# Varying a minibinder against the ribonuclease P protein

The surface this binder covers is an exposed β-sheet and the helix beside it, on the protein component of ribonuclease P from Deinococci. Small and hydrophobic side chains line the sheet, and arginines and lysines ring it. The 63-residue minibinder meets this surface with a strand and a helix.

Target sequence: MRRGRTGHAATVGVRWLPGREEGVRVGIVVSKKVGKAVLRNRVRRRLREALRALLSGPEWSRTAAELLVVAKPEAAQADYQQLARDLRGALKKGKLL

Starting binder: SPGDLHATVVEIAAPGAKITEGDKARLREMLRDYLIEKYKGIYSEAEVDLMMRNVVVEPEPNQ

In silico complex, binder last:
Amino acid sequence: MRRGRTGHAATVGVRWLPGREEGVRVGIVVSKKVGKAVLRNRVRRRLREALRALLSGPEWSRTAAELLVVAKPEAAQADYQQLARDLRGALKKGKLL
Amino acid sequence: SPGDLHATVVEIAAPGAKITEGDKARLREMLRDYLIEKYKGIYSEAEVDLMMRNVVVEPEPNQ
Repeated sequence: MRRGRTGHAATVGVRWLPGREEGVRVGIVVSKKVGKAVLRNRVRRRLREALRALLSGPEWSRTAAELLVVAKPEAAQADYQQLARDLRGALKKGKLL
Repeated sequence: SPGDLHATVVEIAAPGAKITEGDKARLREMLRDYLIEKYKGIYSEAEVDLMMRNVVVEPEPNQ
């Protein structure tokens, strides 16, 4: 099923496809509009942490998916909790959750 | 503009997994499709391809 594979929230967008192997593989993209490299690395690190927390449940080891996460410029001013909420919301809209 | 989009891609993989050239190609394709959808009616596919030239896919840097 391919409908609804893209989802958007205020600070992030996501897109996913069925994977070739079990497990969720993730690419994180941070727009240059977020800011300079230090800020982009901070956003990337926070999104990675949120993804690891979200995808730590046992059901994900049986899921075969490839996931792209794109940080929007609005991510520059978001705290961790906002990024985590937006990530979950975008994944629900993309129907991976 | 298309030239303002620059991205560093990091992969969260299973412990011990390595990022292959195939994995990088797949992530670039997914990003391309994401951007085509995002900019539908604004930029052509050729313009999105120009944006993709600025995209670097790298392993996650050391913590």

All structures and outcomes here are computed, and none has been checked by experiment. Each variant is built on the running best, initially the starting binder, and compared with it. Mutated residues always belong to the binder.

## Variant 1: Asp4Asn + His6Arg + Leu31Gln

Asp4 grazes target Lys32 and Lys33, His6 rests on Lys32, and Leu31 covers target Val29 and Leu68. Changed to asparagine, arginine and glutamine, they give a variant that ranks worse.

Asn4 meets target Lys32, and Arg6 gains a backbone hydrogen bond to target Val30. However, Arg6 also approaches the like charge of target Arg40, and Gln31 puts a polar amide on leucine's hydrophobic patch. Either could be costly.

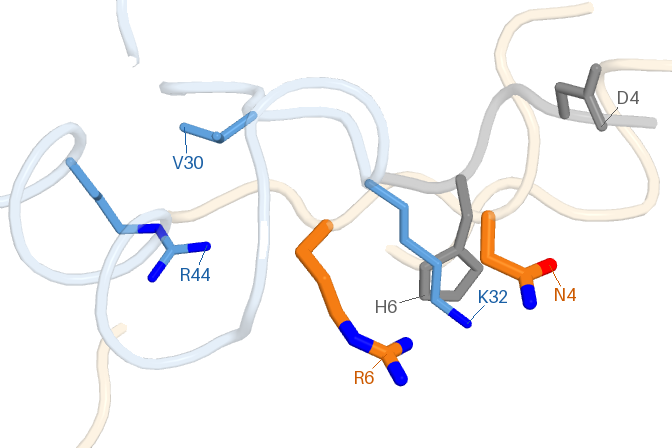
His6Arg and Asp4Asn near target Val30, Lys32 and Arg44, with the old binder overlaid on the new pose (old side chains gray, new orange, target blue). In every panel, a dashed line is a polar contact in that particular model; the text counts only contacts that most of the models share.

## Variant 2: Ile12Tyr

Ile12 pairs its backbone with target Val26 and leans on target Leu51 and Arg52. Tyrosine here is predicted to be tolerated, leaving the running best unchanged.

The backbone bond survives, while the ring contacts target Arg25 and hydrogen-bonds to target Glu66, perhaps offsetting the lost packing.

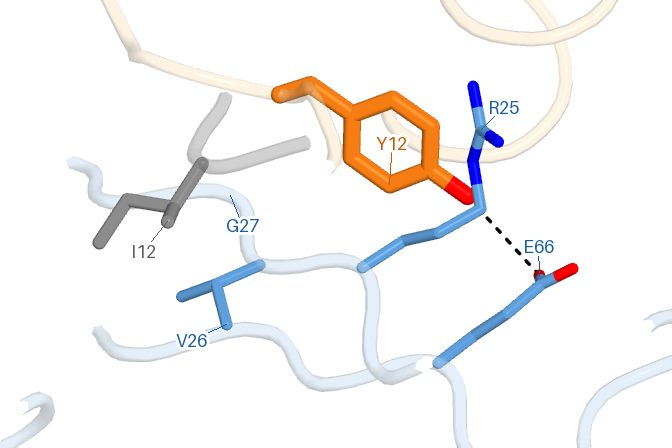
Ile12Tyr, overlaid beside target Arg25, Val26, Gly27 and Glu66.

## Variant 3: Val9Ile

Val9, which only brushes target Gly27 and Ile28, grows into isoleucine. Computed binding stays about level, and valine is kept. Ile9 merely grazes target Ile28, so the extra carbon seems to find little to do.

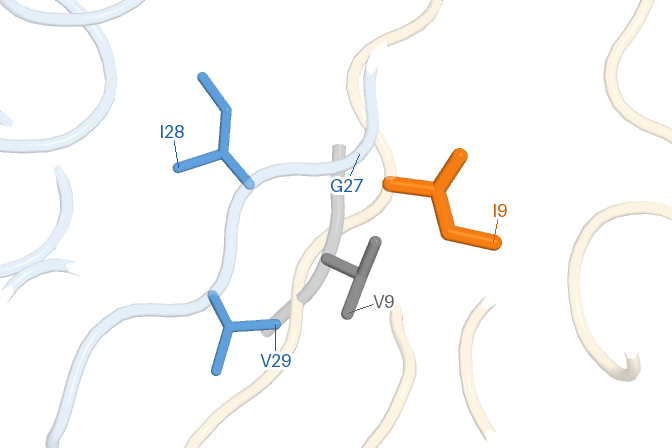
Val9Ile beside target Gly27, Ile28 and Val29.

## Variant 4: Leu5Tyr + Val10Thr + Ala14Pro

Leu5 skims target Ser31, Val10 skims target Val26 to Ile28, and Ala14 has no lasting contact. With tyrosine, threonine and proline in their places, computed binding goes up sharply, and this becomes the running best.

Tyr5 now rests on target Ser31, and Pro14 on target Arg25. Thr10 packs against and hydrogen-bonds to target Arg44. New backbone bonds join binder Thr10 to target Ile28 and binder Thr8 to target Val30. Fuller pairing between the strands is a likely reason, though no single mutation can take the credit.

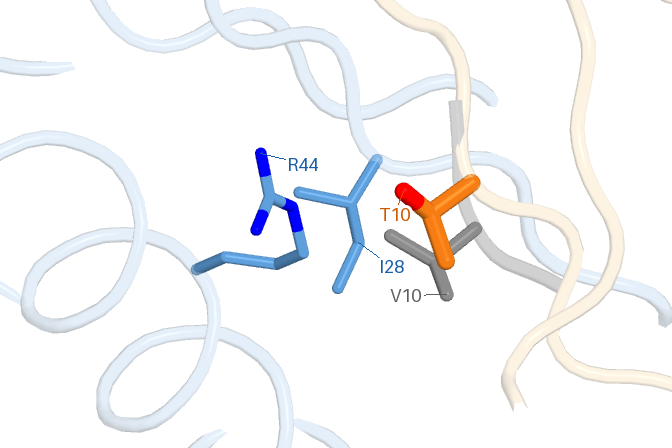
Val10Thr with target Ile28 and Arg44.

## Variant 5: Ile12His + Ala17Met + Asp23Pro

Ile12, still bonded to target Val26, now lies against target Ile28 and Arg48. Ala17 grazes target Arg25, with which Asp23 forms a salt bridge. Substituting histidine, methionine and proline is predicted to impair binding severely.

His12 hardly reaches Ile28, the other two lose contact, and the pose shifts, breaking backbone bonds to target Val26, Val30 and Lys32. A more polar residue at 12, or the loss of charge at 23, may unseat the binder.

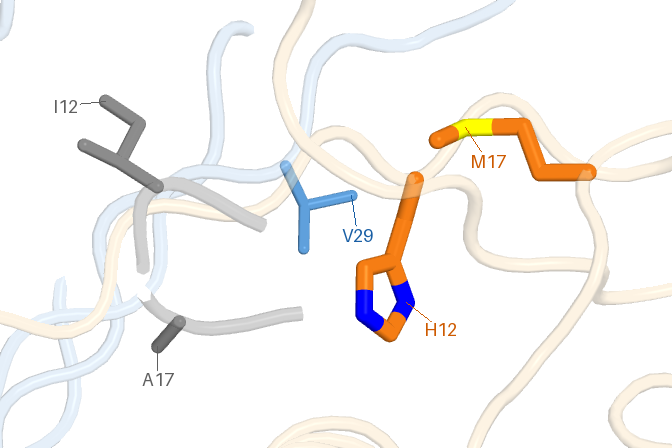
Ile12His and Ala17Met, overlaid with target Val29 in view.

## Variant 6: Val9Leu + Lys18Ile + Asp23Glu

In the running best, Val9 sits on target Gly27 and Val29, while Lys18 brushes target Arg25 and Asp23 pairs with its charge. The variant with leucine, isoleucine and glutamate ranks far worse.

Glu23 keeps the salt bridge, but Leu9 makes only glancing contacts, Ile18 has no steady partner, and binder Pro14 leaves Arg25. Leucine's shape may suit this flat spot less well than β-branched valine or isoleucine.

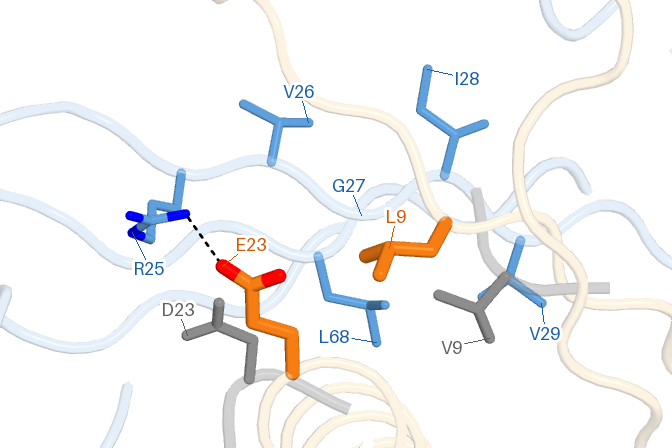
Val9Leu and Asp23Glu along target Arg25 to Val29, with Leu68.

## Variant 7: Ile12Met + Ala17Gly + Glu60Gln

Ile12 contacts target Ile28 and Arg48, Ala17 skims target Arg25, and Glu60 forms a salt bridge with Arg48. Methionine, glycine and glutamine leave the ranking about the same and are not carried forward.

Met12 keeps the backbone bond and reaches target Arg48, Leu51 and Arg52. Gln60 still lies on Arg48, so the salt bridge is either dispensable or compensated.

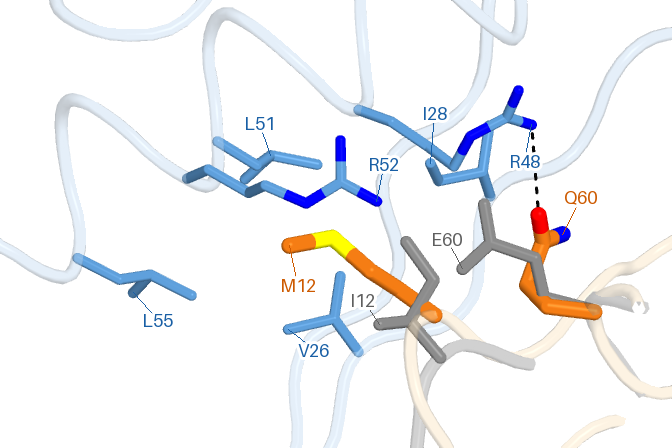
Ile12Met and Glu60Gln near target Ile28, Arg48, Leu51 and Arg52.

## Variant 8: Thr8Lys + Asp33Glu + Tyr34Phe

Thr8 pairs with the backbone of target Val30, Asp33 touches target Arg15, and Tyr34 nestles among target Thr6, His8, Gly13, Arg15 and Val70. Switching to lysine, glutamate and phenylalanine sends computed binding steeply down.

Lys8 bonds to the backbone of target Ile28 instead and sits near target Arg44, which may repel it. Glu33 gains a salt bridge to Arg15 and Phe34 stays in the pocket, but binder Glu37 loses its hydrogen bond to Thr6.

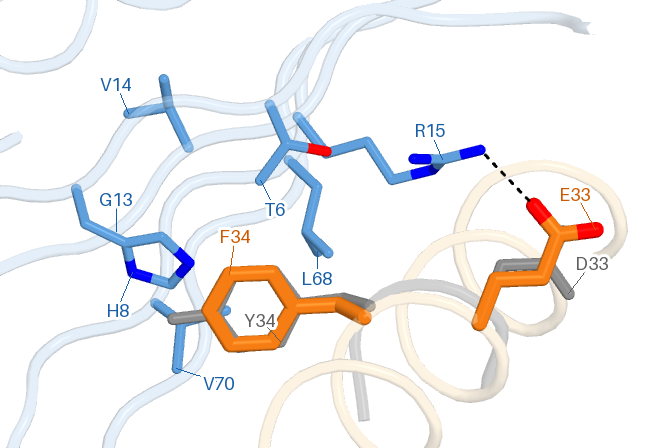
Tyr34Phe and Asp33Glu among target Thr6, His8, Arg15 and Val70.

## Variant 9: Ala7Phe + Val9Tyr + Met30Gln

Ala7 touches target Ser31, Val9 covers target Gly27 and Val29, and Met30 spans target Trp16, Leu17, Glu66, Leu67 and Leu68. With phenylalanine, tyrosine and glutamine, the design comes out behind in the prediction.

Both rings retain their positions' contacts. Gln30 hydrogen-bonds to the backbone of Trp16 and Glu66 but gives up Leu67 and Leu68, suggesting that polar bonds do not repay the hydrophobic packing.

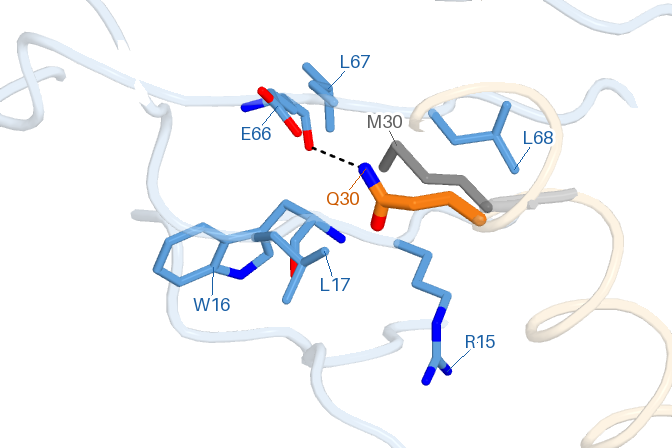
Met30Gln among target Trp16, Leu17, Glu66, Leu67 and Leu68.

## Variant 10: Tyr5Leu + Tyr34Phe + Tyr39Phe

Tyr5, on target Ser31, returns to leucine. Tyr34 in its pocket and Tyr39, which grazes target Lys33, become phenylalanines. The combination is predicted to be very damaging.

Contact with Ser31 fades and Phe39 has no steady partner, yet Phe34 keeps its neighbors and adds target Val14 and Leu68. Looser packing at Ser31 or the missing hydroxyl at 34 may matter, but the contacts do not explain so large a drop.

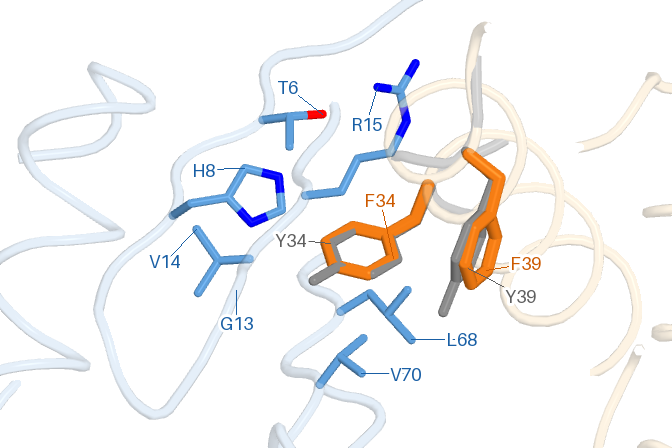
Tyr34Phe and Tyr39Phe, with target His8, Val14, Arg15 and Leu68.

## Variant 11: Thr10Asp + Met30Tyr + Tyr34Asn

Thr10 engages target Ile28 and Arg44, while Met30 and Tyr34 cover the sheet's face. Replacing them with aspartate, tyrosine and asparagine ranks far worse. The binder can no longer be placed reliably, so there are no contacts to interpret.

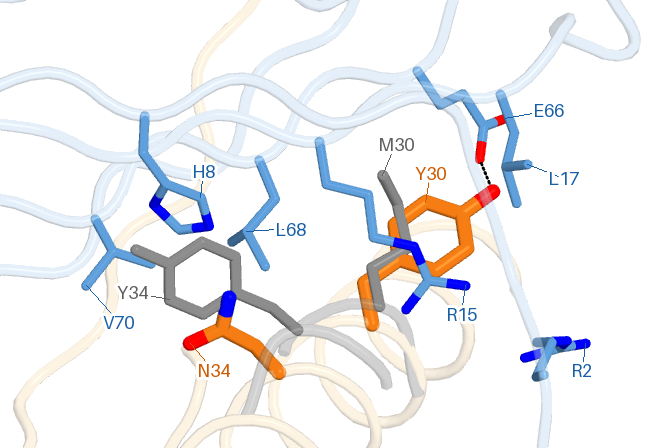
Met30Tyr and Tyr34Asn, with target His8, Arg15, Leu17 and Leu68.

## Variant 12: Glu11Leu

Glu11, a strand residue salt-bridged to target Arg25, becomes leucine. This is predicted to improve binding, and the variant takes over as the running best.

Leu11 only brushes target Val26, while binder Leu27 gains contact with target Gly27. Leucine may favor the strand conformation or let the helix settle closer, though its own contacts offer little explanation.

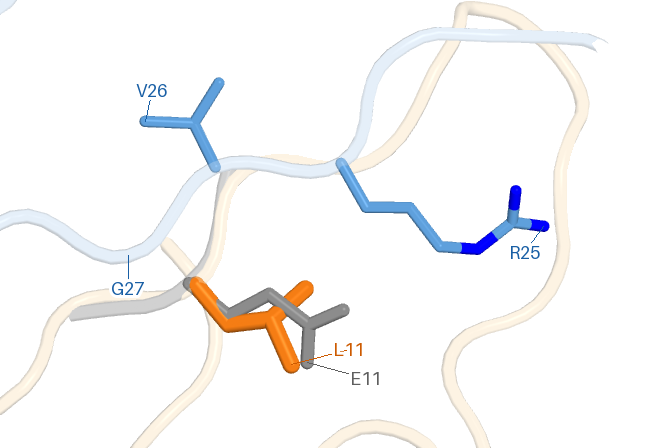
Glu11Leu beside target Arg25, Val26 and Gly27.

## Variant 13: Ala7Leu + Tyr34Lys + Glu37Ile

Ala7 rests on target Ser31, Tyr34 fills its pocket, and Glu37 has a hydrogen bond to target Thr6 and a salt bridge to target Arg15. Leucine, lysine and isoleucine put the variant far behind in the prediction.

Leu7 adds target Val29, but Lys34 retains only target Val70, Ile37 loses both polar links, and backbone bonds to target Val30 and Lys32 disappear. A flexible cation near Arg15 is probably a poor substitute for the ring.

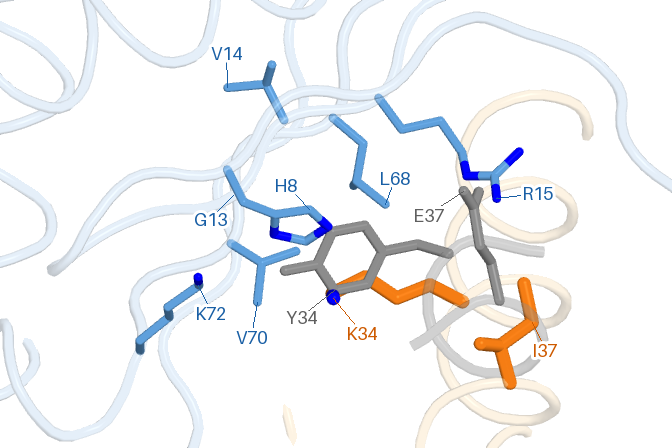
Tyr34Lys and Glu37Ile near target His8, Arg15, Val70 and Lys72.

## Variant 14: Thr8Phe + Arg26Tyr + Met30Arg

Thr8 pairs with target Val30, Arg26 forms a salt bridge with target Glu66, and Met30 covers the patch around target Leu17 and Leu68. With phenylalanine, tyrosine and arginine, computed binding goes down heavily.

Phe8 keeps the backbone bond and reaches target Lys32 and Arg40. Tyr26 touches target Arg20 and Glu66 without a salt bridge, and Arg30 holds only Leu17. As with glutamine, lost hydrophobic packing at 30 is a plausible cause.

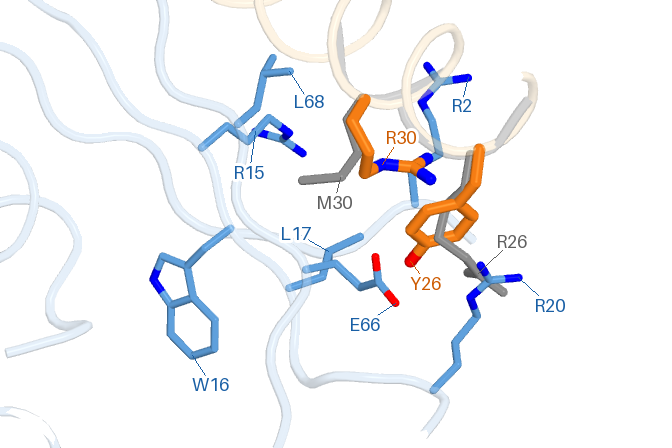
Met30Arg and Arg26Tyr near target Leu17, Arg20, Glu66 and Leu68.

## Variant 15: Asp33Ala

Asp33, lying against target Arg2 and Arg15, is trimmed to alanine. The ranking hardly moves, so the running best stands. Ala33 still touches Arg15, suggesting that the carboxylate adds little despite its positive neighbors.

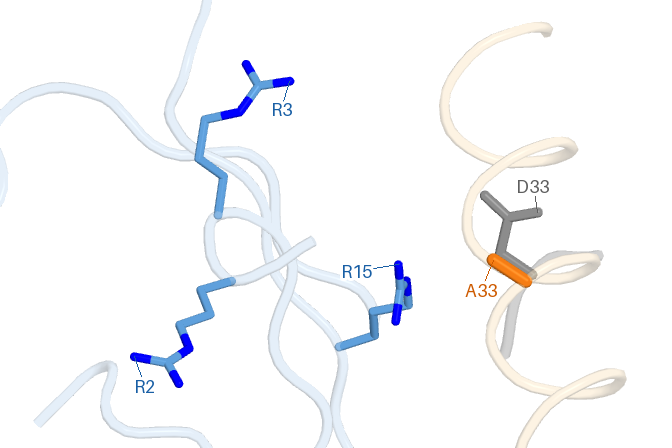
Asp33Ala with target Arg2, Arg3 and Arg15.

## Variant 16: His6Asp + Thr10Asn + Leu31Ile

His6 packs against target Lys32 and bonds to its backbone, Thr10 engages target Ile28 and Arg44, and Leu31 covers target Val29 and Leu68. Aspartate, asparagine and isoleucine together are predicted to impair binding greatly.

Asp6 adds a salt bridge to Lys32, and Ile31 keeps both partners. Asn10 retains its backbone bond but leaves Arg44, and binder Val9 slips off target Gly27. Losing threonine's strand-favoring branch may contribute, although these modest contact changes leave the size of the drop unexplained.

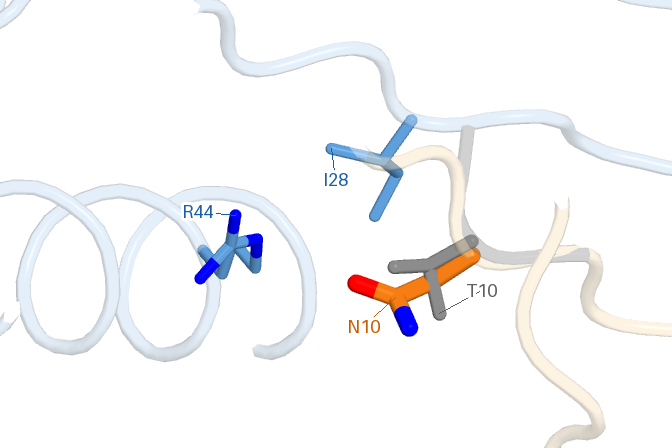
Thr10Asn with target Ile28 and Arg44.

## Leu5Tyr + Val10Thr + Glu11Leu + Ala14Pro

The best design overall is variant 12, which also carries the mutations of variant 4. It ranks far better than the start, and its interface is predicted with confidence.

Final binder: SPGDYHATVTLIAPPGAKITEGDKARLREMLRDYLIEKYKGIYSEAEVDLMMRNVVVEPEPNQ

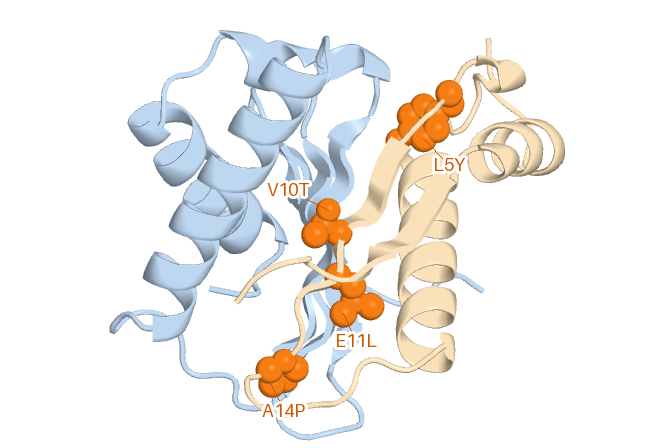
The whole final complex, with the target pale blue, the binder pale orange and side chains that differ from the start as orange spheres.

## What this target wants from a binder

The predictions favor a binder strand, with the loop before it, paired to the backbone of target Val26, Ile28, Val30 and Lys32. Compact, β-branched Thr8, Val9 and Thr10 suit that strand, flanked by Tyr5 and Pro14. Leucine is preferred to glutamate at 11, and position 12 accepts isoleucine, tyrosine or methionine.

On the binder helix, they favor hydrophobic Met30 and Leu31 over the sheet, and Tyr34 in the pocket by target His8 and Val70. Around these, binder Asp23, Arg26 and Glu37 complement target Arg25, Glu66 and Arg15, respectively. The charge at 33, and possibly that at 60, appears dispensable.

The predictions discourage polar or charged replacements at 30 and 31, any of the tested substitutes for Tyr34, and positive side chains near target Arg40 or Arg44. These cautions come from combined mutations, so each is an inference. An added salt bridge is no guarantee of better computed binding, which here seems to depend more on strand pairing and close packing.